# Nanobody changes against a Flavobacteriaceae nicotinate-nucleotide adenylyltransferase

The target is a nicotinate-nucleotide adenylyltransferase from Flavobacteriaceae, possibly a single domain of it. The site is a patch of strands and loops where charged side chains lie beside small hydrophobic ones. Every structure and binding effect described here is a computational prediction, not a measurement.

Target sequence: MKKSLICLALIGFINFSFSQIHQNNFDNYQLATVVINSPNYSYLQKVQDINTPVRVKKLENEVARYDIKTDPIYDLGFEENYKVIFEETKSKIVVTYDKHGSILTSFEKFEDVRLPKEVYASIANNYPGWAIVNDTYLVKYYQDKEKVHKIYKIEIAKDGTSKNLRINANGLLK

Starting nanobody (VHH): DVQLQESGGGLVQAGGSLRLSCAASGSIRSLSNPGWWRQAPGKEREFVARIFDDGWTSLADSVKGRFTISIDSAENTLALQMNRLKPEDTAVYYCFAKGFGEYWGQGTQVTVSS

In silico complex, binder last:
């Protein structure tokens, strides 16, 4: 996977080559202008914040600019929504687009990401001597909801014992 | 599938040092949660250290200050530098990482004599 993107509902493993093909030498100023006027700019404004790691932003940006109408799976007579999977080794976003290319939902999973300072502090204070073994950052976006759900699932361990925690970006245990 | 293979284990006197190395058949930086675990005779496998995508590290409390974990991207290896070794560090050490499944090495024996 060299950052493979999966772009079709039935079978669609687009390997690392997709990212090299679909990205690339486009003028960032031009892209920023287009994105501001796009329905999917609101997706980016809701899912990205000051704590969002670069790897997460990069894939979310690809989701926002993806044009389902240019995908070979697009069927002009199709009235259903389109489910597209963007998958890399440590990152996965499952997106539902409407037939006009607007993002209706996004379910995002990122492993091995930098945690917010508040999350580190919460673990250090509530679980002194426990080590962080695994971390997964989860995002749920719904176009028709104001709030984006963001949670960190973290495995901690001490002396052969482990616990699984759910902590939001402010360090609040759930 | 990614294959992981450890090297660098052996017998060392208490207070000594060893450096473990883990070679990966695929890019180790593309894998999730690369790290080291260990299992002493009669005990459960326990976490030792992992390194985050951004270079931050997490270590078991029992090895903090003595062990250092790192990735050499040019050699595509995960390393564990173990200093001031104690008899209680005696264990089989396993390299670990995640991709589409969990990948473990076969293990390397570390024995610390008093």
């Amino acid at each position: 996977m060299k950052k493979s993107l999966i772009c079709l509902a039935l079978i669609g493993f687009i390997n690392f080559s997709f990212s090299q093909i679909h990205q690339n030498n486009f003028d960032n100023y031009q892209l920023a202008t287009v994105v501001i006027n796009s329905p999917n700019y609101s997706y980016l404004q809701k899912v990205q914040d000051i704590n969002t790691p670069v790897r997460v932003k990069k894939l979310e940006n690809e989701v926002a600019r993806y044009d389902i109408k240019t995908d070979p799976i697009y069927d002009l007579g199709f009235e259903e929504n389109y489910k597209v999977i963007f998958e890399e080794t440590k990152s996965k976003i499952v997106v539902t687009y409407d037939k006009h290319g607007s993002i209706l939902t996004s379910f995002e999973k990122f492993e091995d990401v930098r945690l917010p300072k508040e999350v580190y502090a919460s673990i250090a204070n509530n679980y002194p001597g426990w080590a962080i073994v695994n971390d997964t950052y989860l995002v749920k976006y719904y176009q028709d909801k104001e709030k984006v759900h963001k949670i960190y699932k973290i495995e901690i361990a001490k002396d052969g014992t482990s616990k699984n925690l759910r902590i939001n970006a402010n360090g609040l245990l759930k | 599938d990614v294959q992981l293979q450890e090297s660098g284990g052996g017998l060392v006197q208490a207070g000594g040092s060893l450096r473990l190395s883990c070679a990966a058949s695929g890019s180790i930086r593309s894998l999730s949660n690369p790290g080291w675990w260990r299992q002493a005779p009669g005990k459960e496998r326990e976490f030792v250290a992992r390194i985050f995508d951004d270079g931050w590290t997490s270590l078991a409390d029992s090895v903090k200050g003595r062990f250092t974990i790192s990735i050499d991207s040019a050699e595509n290896t995960l390393a564990l530098q173990m200093n001031r070794l104690k008899p209680e560090d005696t264990a089989v050490y396993y390299c670990f990482a995640k991709g589409f499944g969990e990948y473990w090495g076969q293990g390397t024996q570390v024995t610390v004599s008093s």

Numbering runs sequentially along each chain rather than following an antibody scheme.

In the starting model, the binder's CDR1 loop lies against target Lys90, Glu111 and Asp112. CDR2 forms salt bridges with target Arg55, Lys90, Asp112, Arg114 and Asp135, while framework aromatics cover target Ala131 and Val133. Each round changes the running best, initially this starting design, and is compared with it.

## Round 1: Ser30→Asn + Lys98→Tyr

This pair is computed to be strongly unfavorable and is not kept. In the starting design, Ser30 in CDR1 only grazes target Thr89 and Lys90, and Lys98 in CDR3 sits at the edge of contact with target Glu111. The variant cannot be placed reliably on the target. Losing a positive charge near Glu111 may contribute, but such faint contacts do not explain so large an effect.

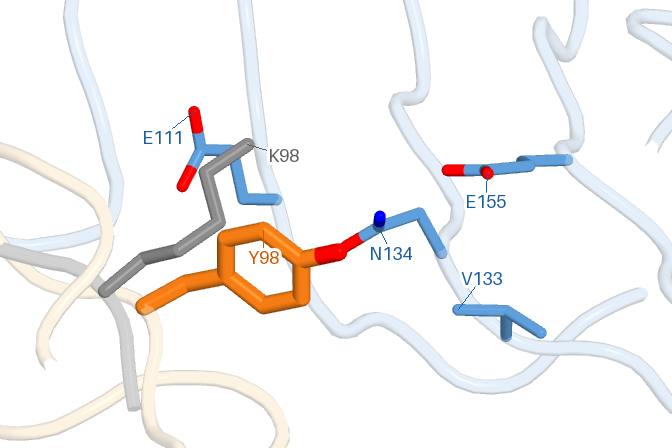
Lys98→Tyr overlaid on the earlier pose near target Glu111, Val133, Asn134 and Glu155, with the old side chain gray, the new one orange and target residues blue. In every panel, a dashed line is a polar contact in that particular model; some don't hold up in repeat predictions, and the text doesn't count them.

## Round 2: Ser30→Leu + Leu31→Asp

Together these CDR1 changes are predicted to be very harmful, so the starting design stays. Leu31 hydrogen-bonds to target Lys90 through its backbone, which aspartate could in principle also do, yet no dependable complex emerges. Swapping the polar and hydrophobic character of these neighbors may reshape the loop that presents that backbone.

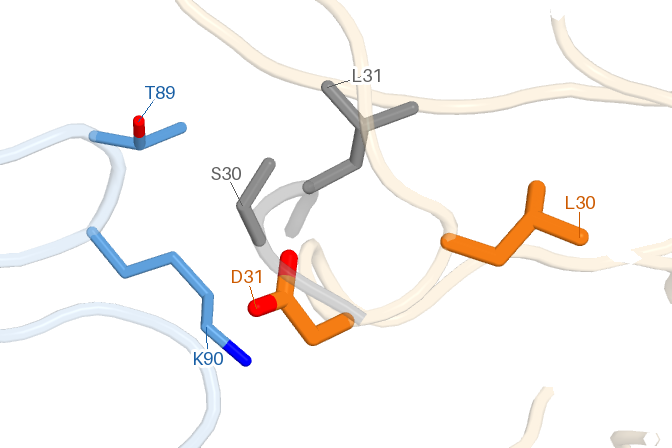
Ser30→Leu and Leu31→Asp overlaid on the earlier pose beside target Thr89 and Lys90.

## Round 3: Ser30→Ile + Arg50→Pro

The combination is computed to be highly unfavorable and is discarded. Arg50 in CDR2 forms salt bridges with target Asp112 and Asp135, packs against target Val133 and hydrogen-bonds to its backbone. Proline has neither the charge nor the reach for this role, and it can distort a strand. That plausibly explains why the binding mode becomes uncertain, although Ile30 may share the responsibility.

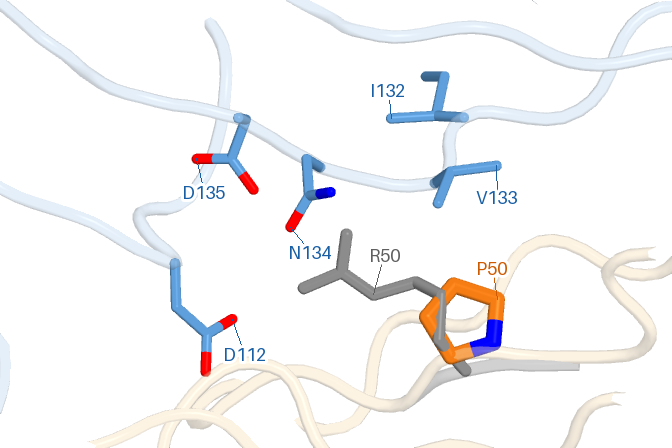
Arg50→Pro overlaid on the earlier pose near target Asp112, Val133 and Asp135.

## Round 4: Ile51→Gln + Asp53→Glu

These CDR2 changes are predicted to be helpful, and the variant becomes the running best. Asp53 forms salt bridges with target Arg55 and Lys90 but lies close to the like-charged target Asp112. Glu53 keeps those bridges, packs against Arg55 and makes a backbone hydrogen bond to Asp112. Its extra methylene may let the carboxylate reach the basic residues while avoiding the acidic one.

Gln51, like the isoleucine before it, only brushes target Asp112. Elsewhere, binder Lys98 gains a salt bridge with target Glu111 and binder Phe100 meets target Glu88, while binder Ser58 stops packing against target Ile132. The contacts point toward Glu53, but neither change is tested alone.

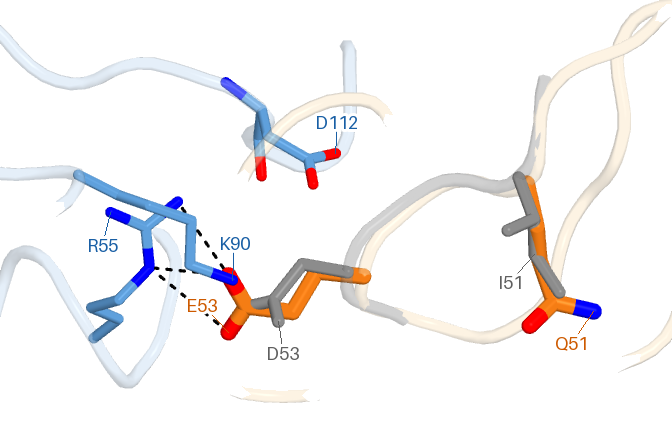
Ile51→Gln and Asp53→Glu with target Arg55, Lys90 and Asp112.

## Round 5: Phe52→Tyr

This single change is computed to be favorable and is carried forward. Phe52 in CDR2 rests against target Ile132. Tyr52 instead lies along target Asp112, Val113 and Arg114 and hydrogen-bonds to target Asp135. A ring tipped with a hydroxyl appears well suited to a surface that offers both packing and a carboxylate partner.

The surroundings also adjust: binder Trp56 now contacts target Arg114, and binder Ser58 again packs against target Ile132. The gain comes despite several costs. Binder Arg50 loses its salt bridge with target Asp135, binder Asn33 its hydrogen bond to target Asn134, and binder Glu53 its backbone bond to target Asp112. Binder Glu46 also comes near the like-charged target Asp159.

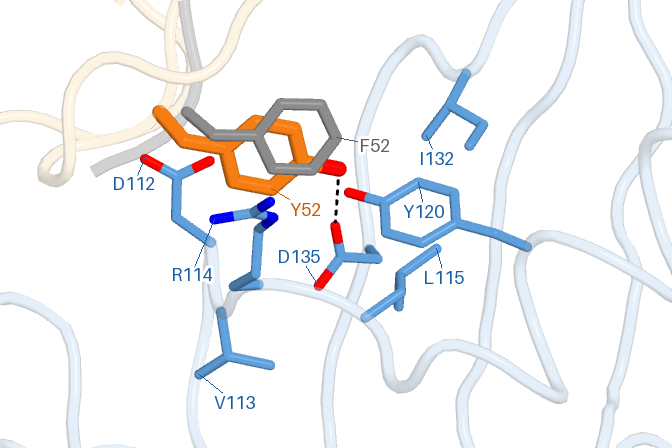
Phe52→Tyr with target Asp112, Val113, Arg114, Ile132 and Asp135.

## Round 6: Ser32→Ala + Arg50→Lys

The two changes are predicted to be helpful, and both enter the running best. At this stage Arg50 has a salt bridge with target Asp112 and a hydrogen bond to the backbone of target Val133. Lys50 gives up that hydrogen bond but bridges both Asp112 and target Asp135 and packs against Val133. Its smaller charged tip may fit more easily beside binder Tyr52.

In CDR1, Ala32 trades the serine's hydrogen bond to target Glu111 for packing against target Lys90. Binder Lys98 forms its salt bridge with Glu111 anew, while binder Asn33 and Phe100 add packing against target Asp112 and Thr89, respectively. The benefit cannot be divided between the two changes.

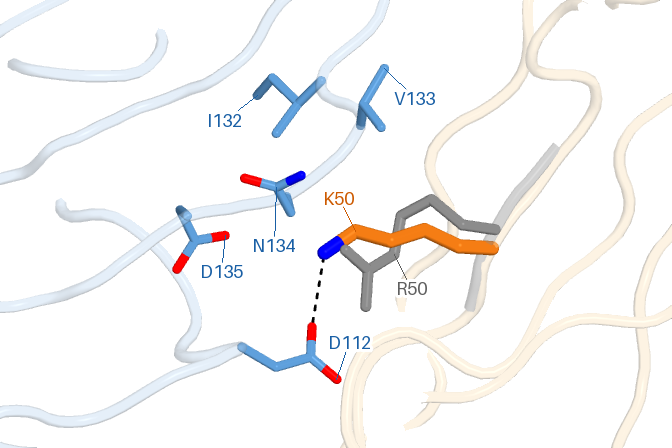
Arg50→Lys with target Asp112, Val133 and Asp135.

## Round 7: Leu31→Ile + Trp56→Thr

A strongly unfavorable effect is computed for this pair, which is dropped. Trp56 in CDR2 lays its broad ring against target Arg114 and Tyr120, a surface that threonine is too small to cover. Ile31 adds branching next to the backbone that bonds to target Lys90. Either could account for the lack of a reliable model of the complex.

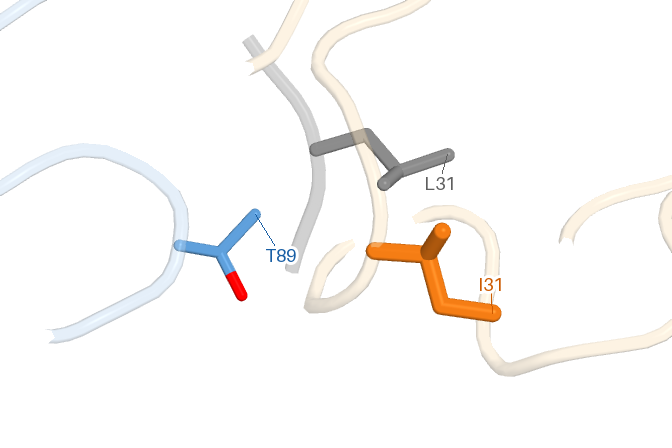
Leu31→Ile overlaid on the earlier pose near target Thr89.

## Round 8: Ser30→Gln + Tyr52→Asp

This variant is predicted to be severely harmful to binding and is set aside. Its position on the target is unresolved. Aspartate removes the ring that lies along target residues 112 to 114 and brings a negative charge toward target Asp112 and Asp135. That is a likely cause, though the effect of Gln30 is not separated from it.

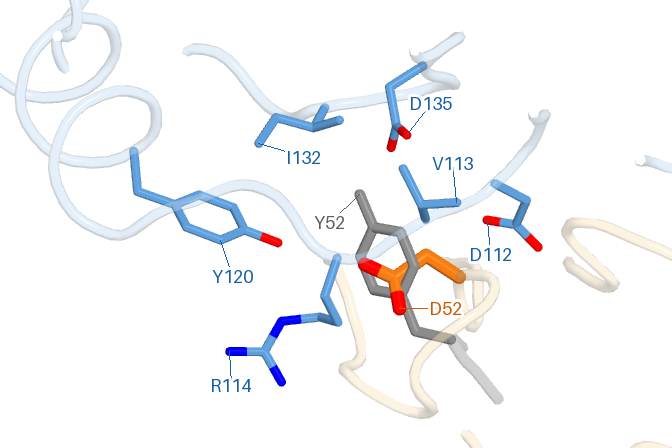
Tyr52→Asp overlaid on the earlier pose near target Asp112, Val113, Arg114 and Asp135.

## Round 9: Ala32→Ser + Tyr52→Arg

The pairing is computed to be very unfavorable, leaving the running best unchanged. No trustworthy pose is found. Serine gives up the alanine that packs against target Lys90, but earlier designs dock with Ser32, so suspicion falls more on Arg52. Arginine could complement target Asp135, yet it lacks the aromatic ring and would add positive charge near target Arg114 and binder Lys50.

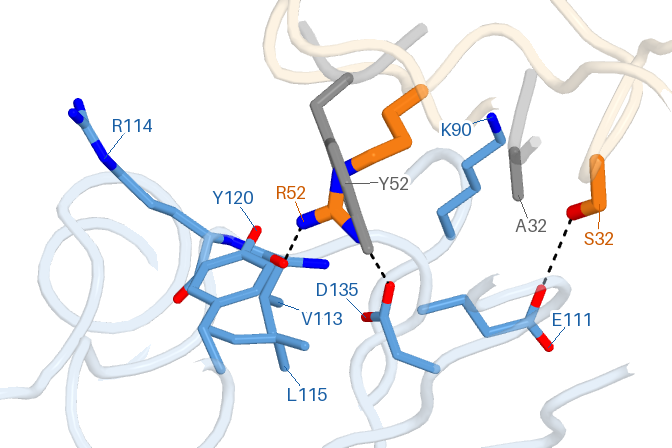
Ala32→Ser and Tyr52→Arg with target Lys90, Glu111, Arg114 and Asp135.

## Round 10: Lys50→Val + Tyr52→Glu

These changes are predicted to be highly harmful and are not adopted. Both original residues engage target Asp135, Lys50 through a salt bridge and Tyr52 through a hydrogen bond. Valine removes the positive charge and glutamate adds a negative one, so the binder probably repels an acidic patch it previously complemented. The variant has no well-defined placement.

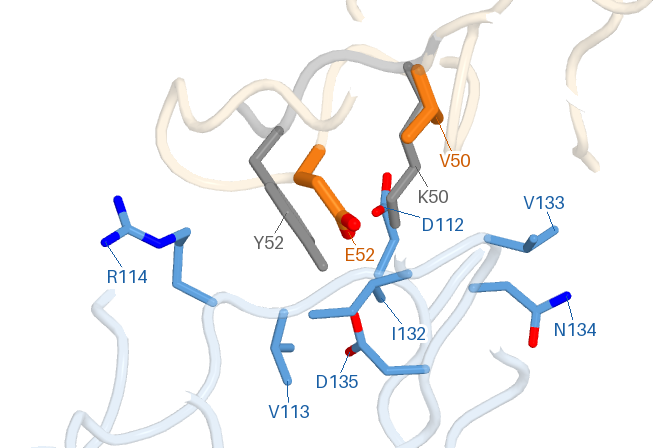
Lys50→Val and Tyr52→Glu overlaid on the earlier pose near target Asp112, Arg114, Val133 and Asp135.

## Round 11: Tyr52→Asp + Ser58→Ile

Here the changes are computed to be strongly unfavorable, and neither is retained. Asp52 again replaces the aromatic ring with an acid. Ser58 packs against target Ile132 and hydrogen-bonds to its backbone, a bond that an isoleucine side chain cannot make. The complex is again uncertain, and Asp52 is the change shared with round 8.

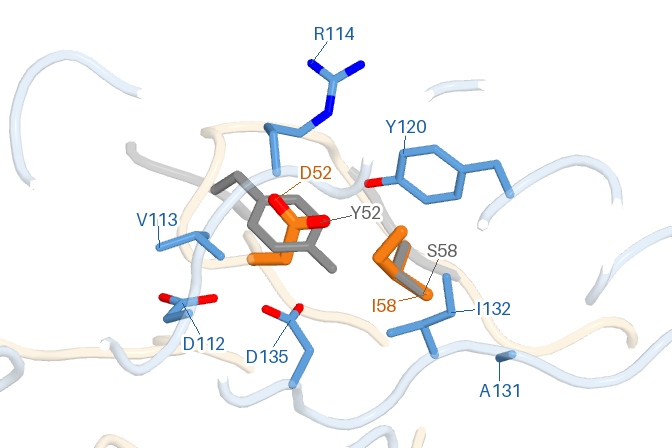
Tyr52→Asp and Ser58→Ile overlaid on the earlier pose near target Asp112, Arg114, Ile132 and Asp135.

## Round 12: Ser30→Gln + Phe100→Leu

This pair is predicted to be very harmful and is rejected. Phe100 in CDR3 lies across target Glu87, Glu88 and Thr89, whereas neither Leu100 nor Gln30 holds a consistent contact. The binder shifts, losing the backbone hydrogen bond from its Arg29 to target Lys90 and the packing of its Trp56 against target Tyr120. The flat ring may help brace the binder, although Gln30 could also disturb CDR1.

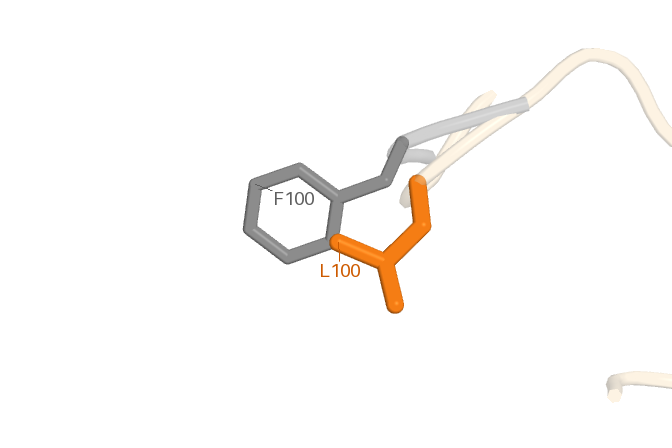
Phe100→Leu with the old binder overlaid on the new pose, where no target residue is close enough to be drawn.

## Round 13: Glu53→Tyr

On its own, this change is computed to be highly unfavorable, so Glu53 stays. The glutamate packs against target Arg55 and forms salt bridges with it and with target Lys90. Tyrosine is bulkier and uncharged, and the variant no longer docks convincingly. Since both aspartate and glutamate support a complex, negative charge appears to matter here.

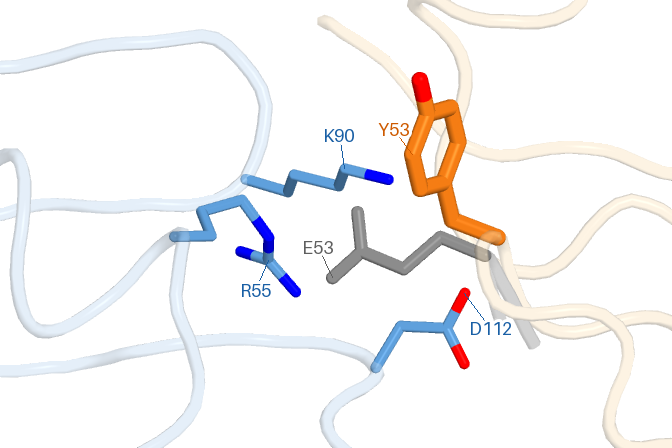
Glu53→Tyr overlaid on the earlier pose near target Arg55, Lys90 and Asp112.

## Round 14: Trp56→Glu + Ser58→Trp

The combination is predicted to be severely harmful and goes no further. Glu56 could pair with target Arg114, but it surrenders the ring that covers Arg114 and target Tyr120. Trp58 puts a large group where serine fits closely against target Ile132. Lost packing and crowding are both plausible reasons why no reliable pose is obtained.

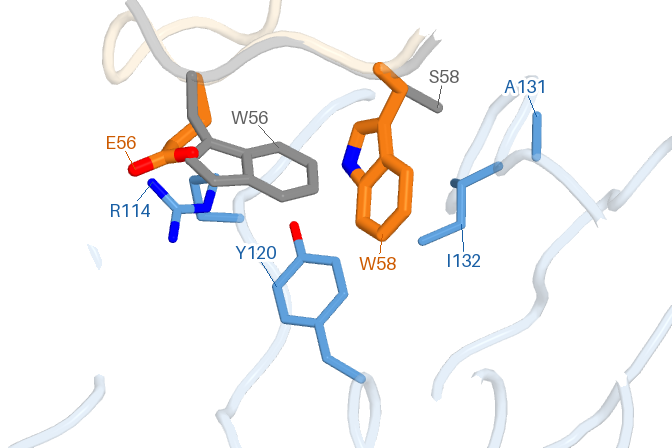
Trp56→Glu and Ser58→Trp overlaid on the earlier pose near target Arg114, Tyr120, Ala131 and Ile132.

## Round 15: Lys50→Tyr

The computed effect of this lone change is strongly unfavorable, and Lys50 is kept. Tyrosine cannot replace the salt bridges with target Asp112 and Asp135, and the binding mode becomes indeterminate. Arginine and lysine both support docking, while variants carrying proline, valine or tyrosine do not, suggesting a need for a long, positively charged side chain.

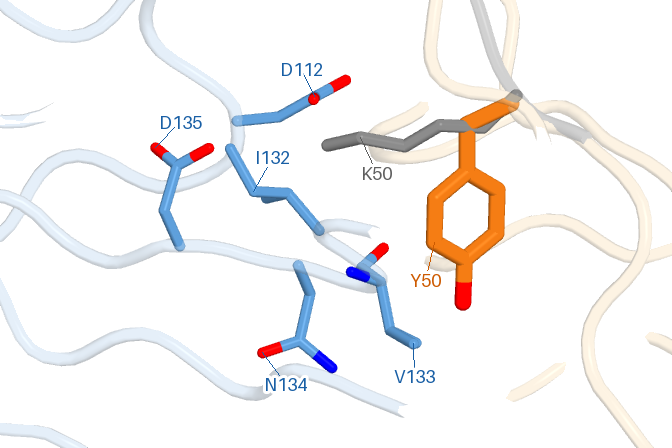
Lys50→Tyr overlaid on the earlier pose near target Asp112, Val133 and Asp135.

## Round 16: Ser30→Asn + Gln51→Arg

These changes are predicted to be very harmful and are left out. Ser30 only skims target Thr89 and Lys90, and Gln51 scarcely reaches target Asp112, so direct contacts do not explain the loss of a credible pose. Every variant that replaces Ser30 fares badly, which hints at a role in loop shape, but each also carries a second change.

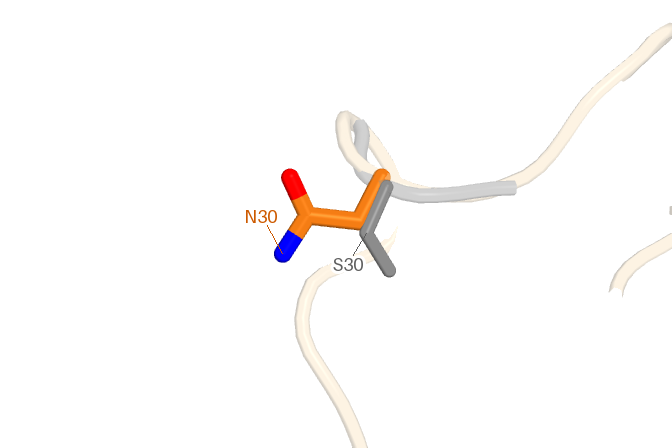
Ser30→Asn, with no target residue close enough to be drawn.

## Round 17: Leu31→Tyr + Gln51→His

This pair is computed to be highly unfavorable, and the running best stands. Leu31 bonds to target Lys90 through its backbone and Gln51 makes little contact, yet the variant cannot be positioned with confidence. The contacts offer no clear explanation; the new rings may disturb how CDR1 and CDR2 fold.

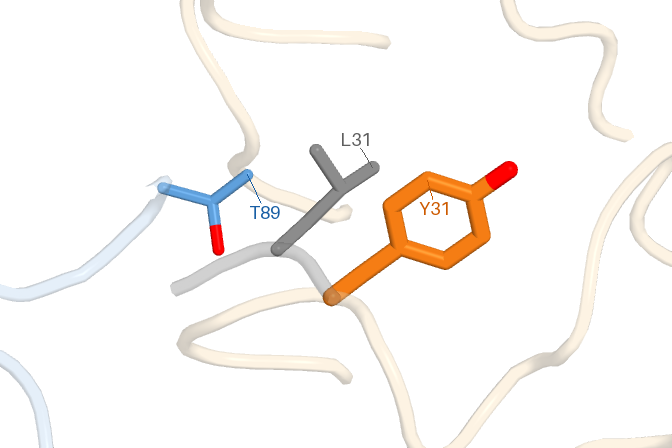
Leu31→Tyr near target Thr89.

## The resulting design

The overall best is the round 6 design, which carries Ser32→Ala + Arg50→Lys + Ile51→Gln + Phe52→Tyr + Asp53→Glu. Together these changes are computed to be strongly favorable relative to the start, and the interface is modelled with confidence.

Final sequence: DVQLQESGGGLVQAGGSLRLSCAASGSIRSLANPGWWRQAPGKEREFVAKQYEDGWTSLADSVKGRFTISIDSAENTLALQMNRLKPEDTAVYYCFAKGFGEYWGQGTQVTVSS

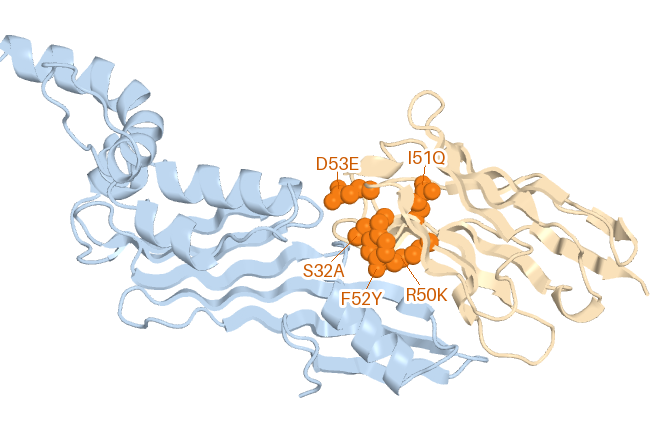
The whole final complex, with the target pale blue, the binder pale orange and the side chains that differ from the start as orange spheres.

## What the target wants from a binder

The predictions favor a CDR2 that matches the target's mixed charges. Position 50 needs a positive side chain for target Asp112 and Asp135, with lysine in the best design. Position 52 suits an aromatic ring, preferably tyrosine, which lies along target residues 112 to 114 and bonds to Asp135. Position 53 needs an acid for target Arg55 and Lys90, with glutamate in the best design, and binder Asp54 pairs with target Arg114.

Around this core, the models support keeping binder Trp56 against target Arg114 and Tyr120, and a small polar Ser58 at target Ile132. In CDR3, Lys98 pairs with target Glu111 and Phe100 covers target residues 87 to 89. CDR1 holds target Lys90 through the backbone of Arg29 and Leu31 and the packing of Ala32, while its Asn33 bonds to target Asp112. Framework Trp37 and Phe47 cover target Val133, though neither is varied.

The predictions most clearly disfavor replacing the charge at binder position 50 or 53 with tyrosine. On the weaker evidence of paired changes, they also argue against charged residues at 52, loss of the rings at 56 and 100, bulk at 58, and replacement of Ser30 or Leu31.